User: A lone tryptophan stands out in this largely helical site on YdcH, a putative HTH-type transcriptional regulator from Pseudomonadota.

Target: MKKSPKTNWINMNEVSGFLLYSAYFAWKRKIESTLLPHDLTHVQFMLLMTLGFLKKDKSDVSQNDLAKFLSFDVTMTSQVLRALEKRGLLKRSQKEGDERSKFSELTDTGSAKIQGAAKDLLKAEESFFVSLGENKQGFDEHLRSILQQQIADAA

Starting minibinder: MSKAEQLAQLKAAFDREYALFKGLQPILQRDVREAAERSGGRDTPELRGAKEALHNHSPAFVVVIVAYLVREDEIRRQ

Structure prediction before any mutation:
Amino acid sequence: MKKSPKTNWINMNEVSGFLLYSAYFAWKRKIESTLLPHDLTHVQFMLLMTLGFLKKDKSDVSQNDLAKFLSFDVTMTSQVLRALEKRGLLKRSQKEGDERSKFSELTDTGSAKIQGAAKDLLKAEESFFVSLGENKQGFDEHLRSILQQQIADAA
Amino acid sequence: MSKAEQLAQLKAAFDREYALFKGLQPILQRDVREAAERSGGRDTPELRGAKEALHNHSPAFVVVIVAYLVREDEIRRQ
Repeated sequence: MKKSPKTNWINMNEVSGFLLYSAYFAWKRKIESTLLPHDLTHVQFMLLMTLGFLKKDKSDVSQNDLAKFLSFDVTMTSQVLRALEKRGLLKRSQKEGDERSKFSELTDTGSAKIQGAAKDLLKAEESFFVSLGENKQGFDEHLRSILQQQIADAA
Repeated sequence: MSKAEQLAQLKAAFDREYALFKGLQPILQRDVREAAERSGGRDTPELRGAKEALHNHSPAFVVVIVAYLVREDEIRRQ
């Protein structure tokens, strides 16, 4: 097979994987460090935010609902929820007619804590990508295209 | 644009990203399952990598949930 000459044969075209790897971990570190002042582990924050999210569409959110959404182990989910309850950030109850599952809801303290953390996370997200300026939309579309292809290939 | 229209547009934007999140999740689950089968359940670099990718999938998406909830609240308070 004949190779086509390209204007970029002398460029290092095979650097995207390194760039993606490095950018992801830089982003992840910035997000995680943003949670430190709020005294929340990443897992704790995810469970609280997901609880707030699911409660918008569902009157009762069980620990199984949270574990399923997050793809978390059910036993670990229960342990973290118990820890958050001890901290007063959520409360758990059993409802009449329910099996053995407990339902969770945020307390006022829990709601206030995630609101503060959420504001800081959005600032961190914006700051991390600020150098892209007007190129941000195109950047996101290229990433979506790659991910959509992965989903299509796996179907 | 009305509050209702703004909320509908925000929901549509979120649902697009949520579809990607949900579409990728079973792929990551399959990768763990297949790596475990290839290794006979032994802890190999492949199995560890697949588990780590699955474990980090939801944390990465939480920022999108945050953006949705904060923006929704802002629209409702207009």

How do they meet?

Advisor: The binder's first helix runs along target R144, L147 and I151, while its second covers a hydrophobic surface including that tryptophan, W27, with F45, M46 and M49. All structures and outcomes here are computed predictions, untested by experiment.

User: Call the best design so far the incumbent. True or false: the F21M+I27L+L69Y mutant would outperform it.

Advisor: False, it is predicted to underperform. Binder residue 69 leaves target F53 and K56 for M49, Q115 and A118, and residue 27 loses target I151. Residue 21 still only grazes target F69. No substitution can be blamed individually.

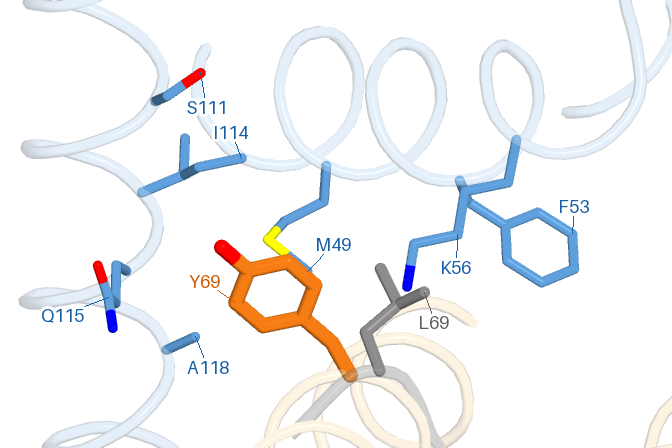
L69Y near target M49, F53, K56 and A118, with the old side chain gray, the new one orange and target residues blue. Here and below, any dashes link polar atoms that lie close in one sampled model; the discussion ignores those that don't recur across predictions.

User: What does E17Y+R30Q+I65G do to affinity?

Advisor: It lowers predicted affinity. Tyrosine gives up the salt bridge to target R144, and glycine removes the side chain resting against target F53 and F69. Either loss could matter more than residue 30's faint touch on target A154.

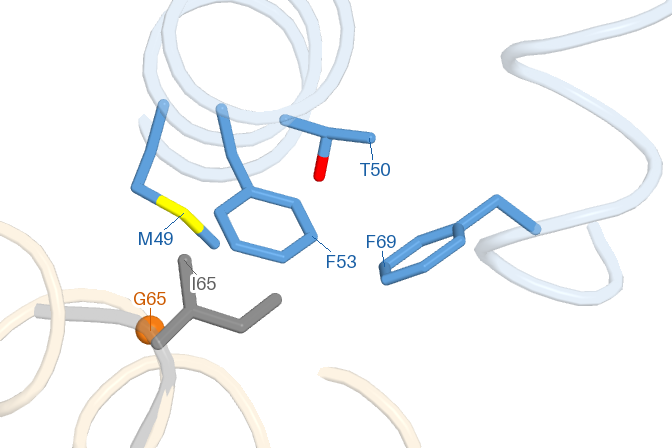
I65G beside target M49, F53 and F69.

User: Predict the consequence of V66Q for target engagement.

Advisor: Probably much weaker engagement. This second-helix valine nestles among target F45, M49, A118 and L122. Glutamine trades F45 and L122 for L121, and its polar amide likely suits these greasy surroundings poorly.

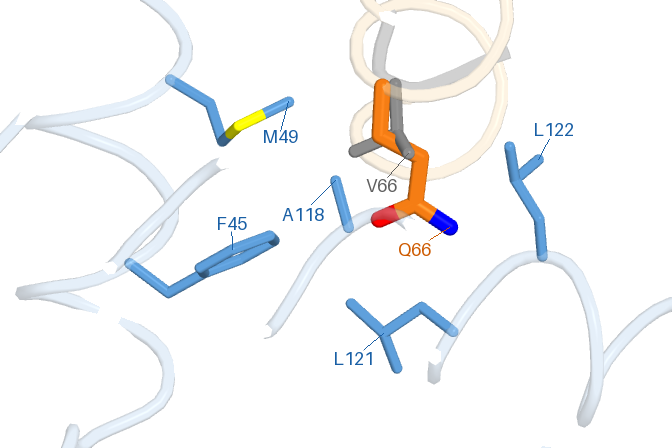
V66Q among target F45, M49, A118, L121 and L122.

User: Would V66A bind any differently from the incumbent?

Advisor: No, essentially no differently, as modelled. Alanine touches the same target residues as glutamine, which suggests that glutamine's trouble is its polarity or size rather than the lost contacts.

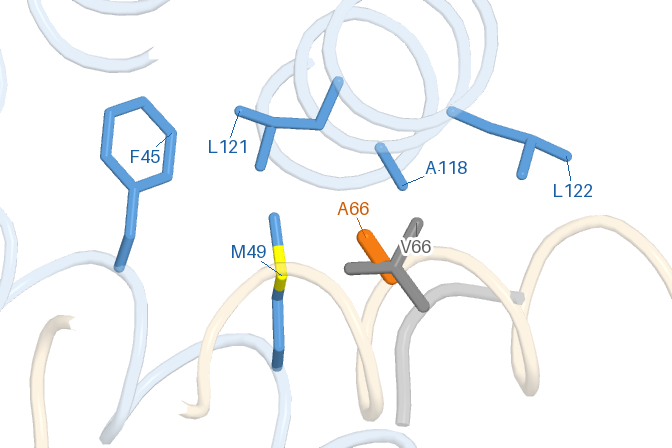
V66A among target F45, M49, A118, L121 and L122.

User: True or false: E17D+S58A+V66A would outperform the incumbent.

Advisor: True, it is predicted to bind better, and it becomes the incumbent. Aspartate keeps the salt bridge to target R144. Binder A58 stays against target L70 without serine's hydrogen bond, and A66 holds target M49 and A118. In the first helix, Y18 gains target F53, while F21 and Q25 engage target F69. Since V66A alone ties, the gain presumably involves the other substitutions or the combination.

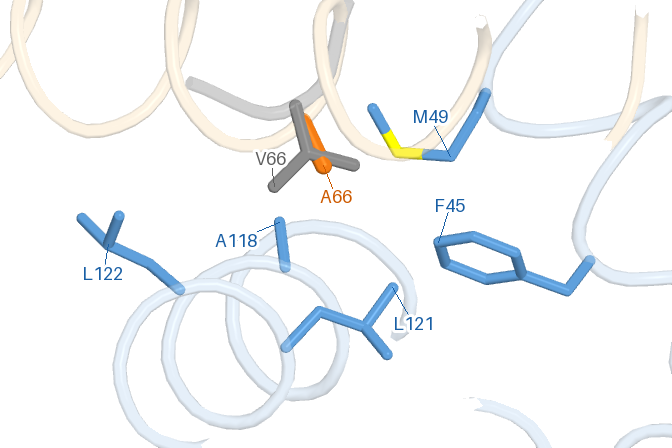
V66A in the combined mutant, near target M49, A118 and L122.

User: What does A36S do to affinity?

Advisor: Nothing meaningful; computed affinity holds steady. Neither side chain makes lasting contact with the target from this first-helix position, and alanine stays.

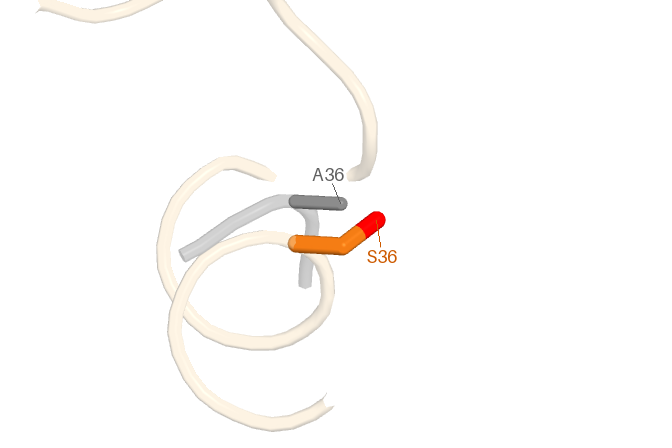
A36S, with no target residue near enough to draw.

User: What follows for engagement from A58W?

Advisor: Probably weaker engagement. Tryptophan leaves target L70 for F72 and M76, and binder Q25 loses its hydrogen bond to the backbone of target F69. The large ring may be unsettling a snug fit.

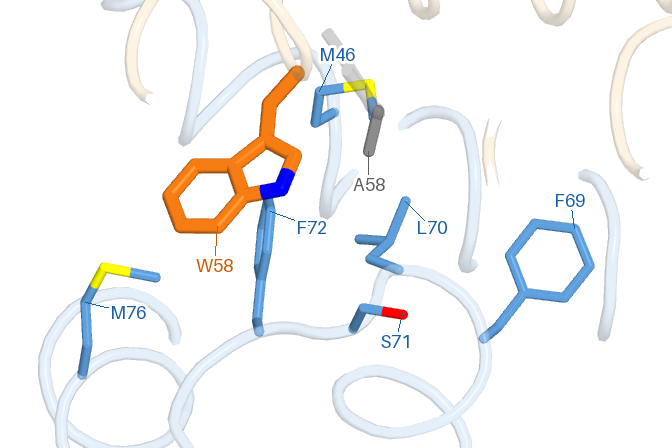
A58W near target L70, F72 and M76.

User: Would I27N+A58T+A67D change binding?

Advisor: Yes, it is expected to bind more weakly. Asparagine only skims target I151 and A154, where isoleucine sits firmly. Threonine moves from target L70 to M46 and F72, and aspartate sets a charge against hydrophobic target L122. Any of these could contribute.

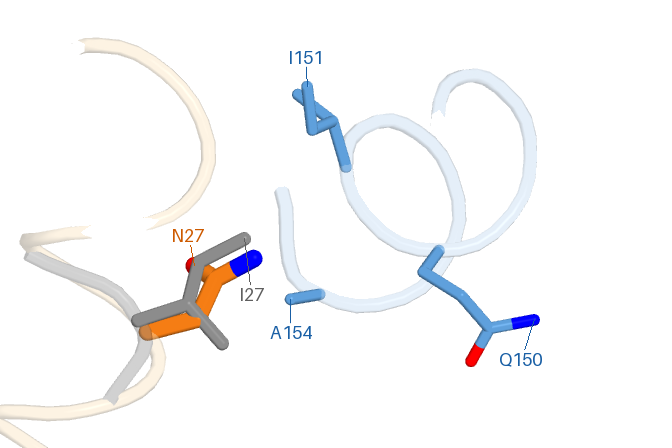
I27N near target Q150, I151 and A154, with the old binder laid onto the new pose.

User: True or false: F14I+I65L+A67L would beat the incumbent.

Advisor: False, its predicted binding is weaker. Binder residue 14 keeps target F53, as does residue 65, but the latter lets go of target M49 and F69. Binder L67 adds packing against target L121, L122 and E125, apparently without compensating.

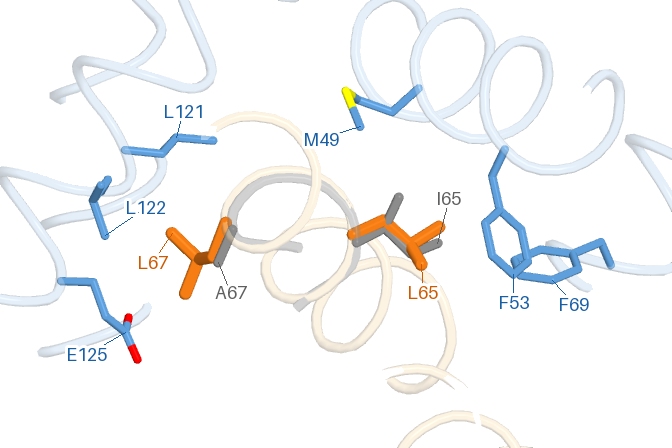
I65L and A67L with target M49, F53, F69, L121, L122 and E125.

User: What does R30P+E52A+A60V do to affinity?

Advisor: It lowers modelled affinity sharply. The binder shifts, and its L20 loses target R144 and Q148. Proline may distort the first helix, or valine may crowd target W27, which alanine already touches. Binder residue 52 has no stable contact either way.

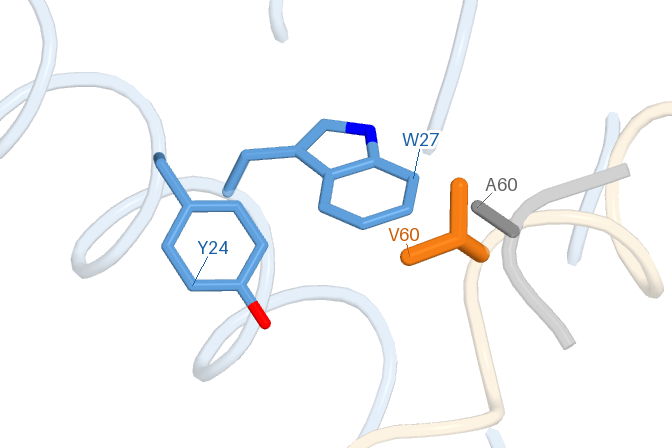
A60V beside target Y24 and W27.

User: Predict the consequence of F21I+I27V+V62S.

Advisor: Probably far weaker engagement. Each side chain shrinks and loses a partner: residue 21 loses target F69, residue 27 target I151, and residue 62 target M49. Serine also puts a hydroxyl against nonpolar target F45 and M46, though its share of the cost is unknown.

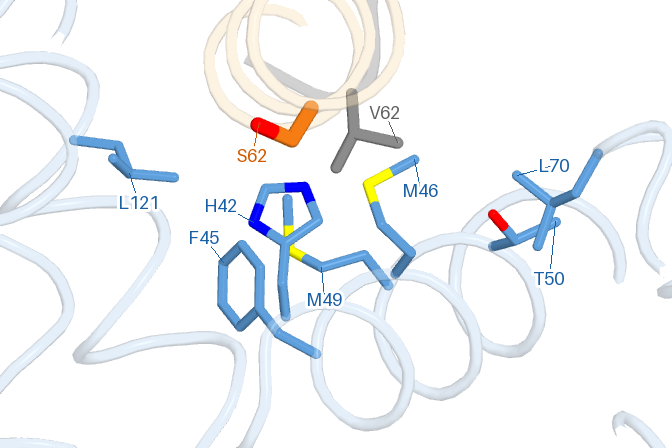
V62S among target H42, F45, M46 and M49.

User: Would P59Q bind any differently?

Advisor: Yes, more strongly in the prediction, so it becomes the incumbent. Early in the second helix, glutamine keeps proline's contact with target M46 and adds H42. Binder H55 now meets target M46 and F72, and binder Q29 hydrogen-bonds to target S71. Replacing rigid proline may let this stretch settle more comfortably.

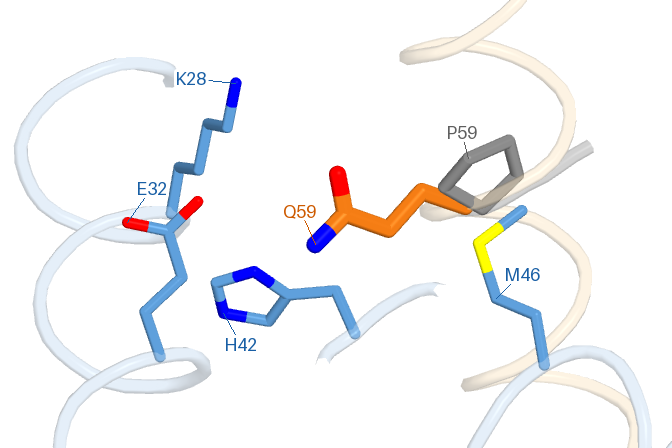
P59Q near target K28, E32, H42 and M46.

User: True or false: F14Y+L54F+L69N would outperform this incumbent.

Advisor: False, it is predicted to fall far short. Tyrosine keeps target F53, but binder residue 54 nearly loses target S71, and asparagine scarcely reaches target F53 and K56. Binder F21 and Q25 also release target F69. The substitutions' effects cannot be separated.

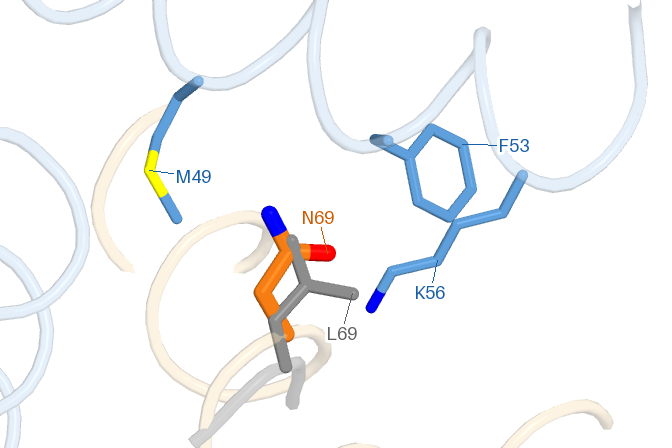
L69N beside target M49, F53 and K56.

User: What does L69D do to affinity?

Advisor: Predicted affinity holds steady, so leucine stays. Aspartate replaces packing against target F53 and K56 with a salt bridge to K56, plausibly an even trade. Losing leucine therefore need not explain the earlier mutants involving this position.

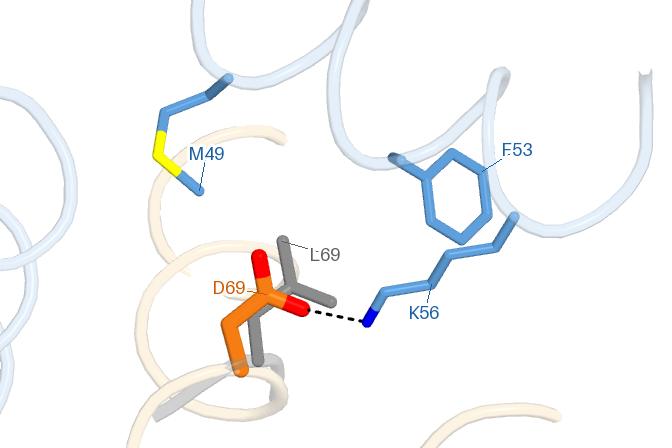
L69D beside target M49, F53 and K56.

User: What is the outlook for engagement with Q59S?

Advisor: Probably no change, and glutamine stays. Serine keeps target M46 but not H42, suggesting that glutamine's advantage comes more from replacing proline than from reaching the histidine.

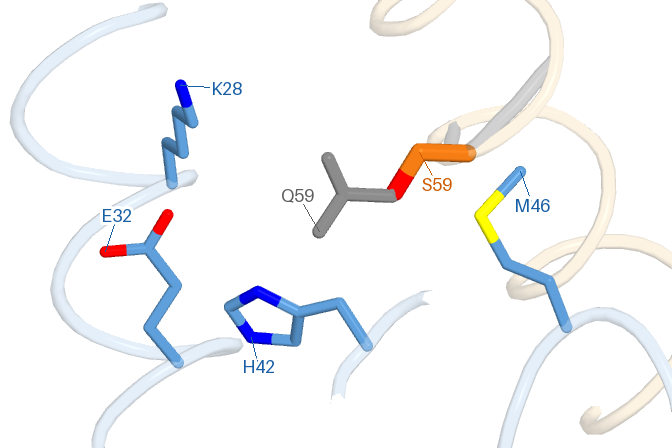
Q59S near target H42 and M46.

User: Would L54M+F61Y+V63F alter binding?

Advisor: Yes, computed binding is much weaker. Binder residues 54 and 61 keep target S71 and F69 respectively, while phenylalanine extends beyond target W27 and I31 to L121, L122 and E125. Binder Y18 loses target F53. Crowding is possible, but the contacts do not clearly explain so large a drop.

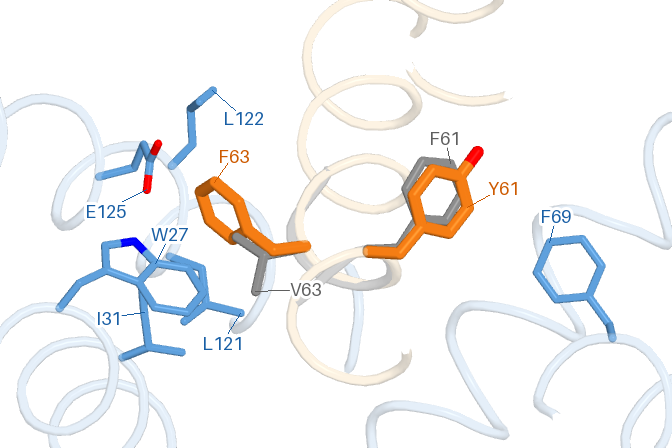
V63F and F61Y with target W27, I31, F69 and L122.

User: True or false: V62Y would outperform the incumbent.

Advisor: False, it is predicted to underperform by a wide margin. Tyrosine keeps target M46 but abandons F45 and M49, reaching I31, L35 and L121 and hydrogen-bonding to H42. First-helix contacts with target F53 and F69 also suffer, so the ring is probably too large for valine's niche.

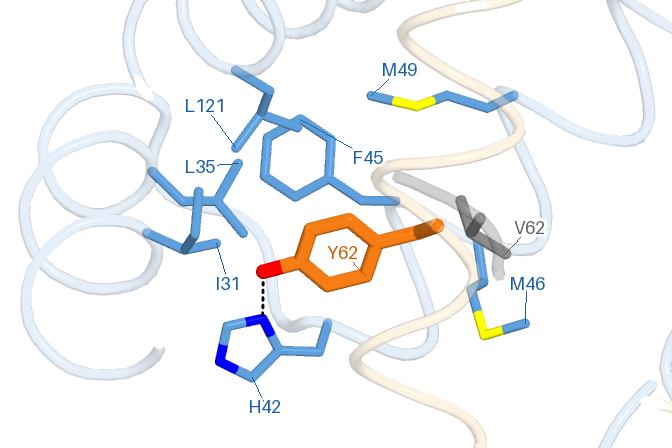
V62Y among target I31, H42, F45, M46 and M49.

User: Which design comes out best overall?

Advisor: The one carrying E17D+S58A+P59Q+V66A, predicted to bind far better than the start, with a confidently modelled interface.

Final sequence: MSKAEQLAQLKAAFDRDYALFKGLQPILQRDVREAAERSGGRDTPELRGAKEALHNHAQAFVVVIAAYLVREDEIRRQ

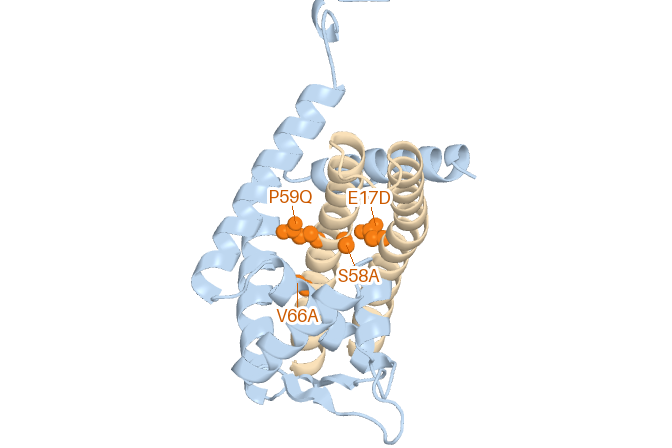
The final complex, with the target pale blue, the binder pale orange and the side chains of E17D+S58A+P59Q+V66A as orange spheres.

User: What does this target want from a binder?

Advisor: The predictions favor compact nonpolar side chains along the binder's second helix: A58 on target L70, A60 and V63 on target W27, V62 among target F45, M46 and M49, and I65 across target M49, F53 and F69. Position 66 suits alanine, or valine in the starting design. Position 59 prefers glutamine or serine to proline, and 69 accepts leucine or aspartate beside target K56.

On the first helix, the favored designs keep an acid at 17 for target R144, leucines at 20 and 24 along target L147, and aromatics at 14, 18 and 21 over target F53 and F69.

The clearest things to avoid are tryptophan at 58, tyrosine at 62 and glutamine at 66. Glycine at 65, serine at 62, proline at 30 and extra bulk at 60 or 63 look risky too, though that evidence comes only from combined substitutions.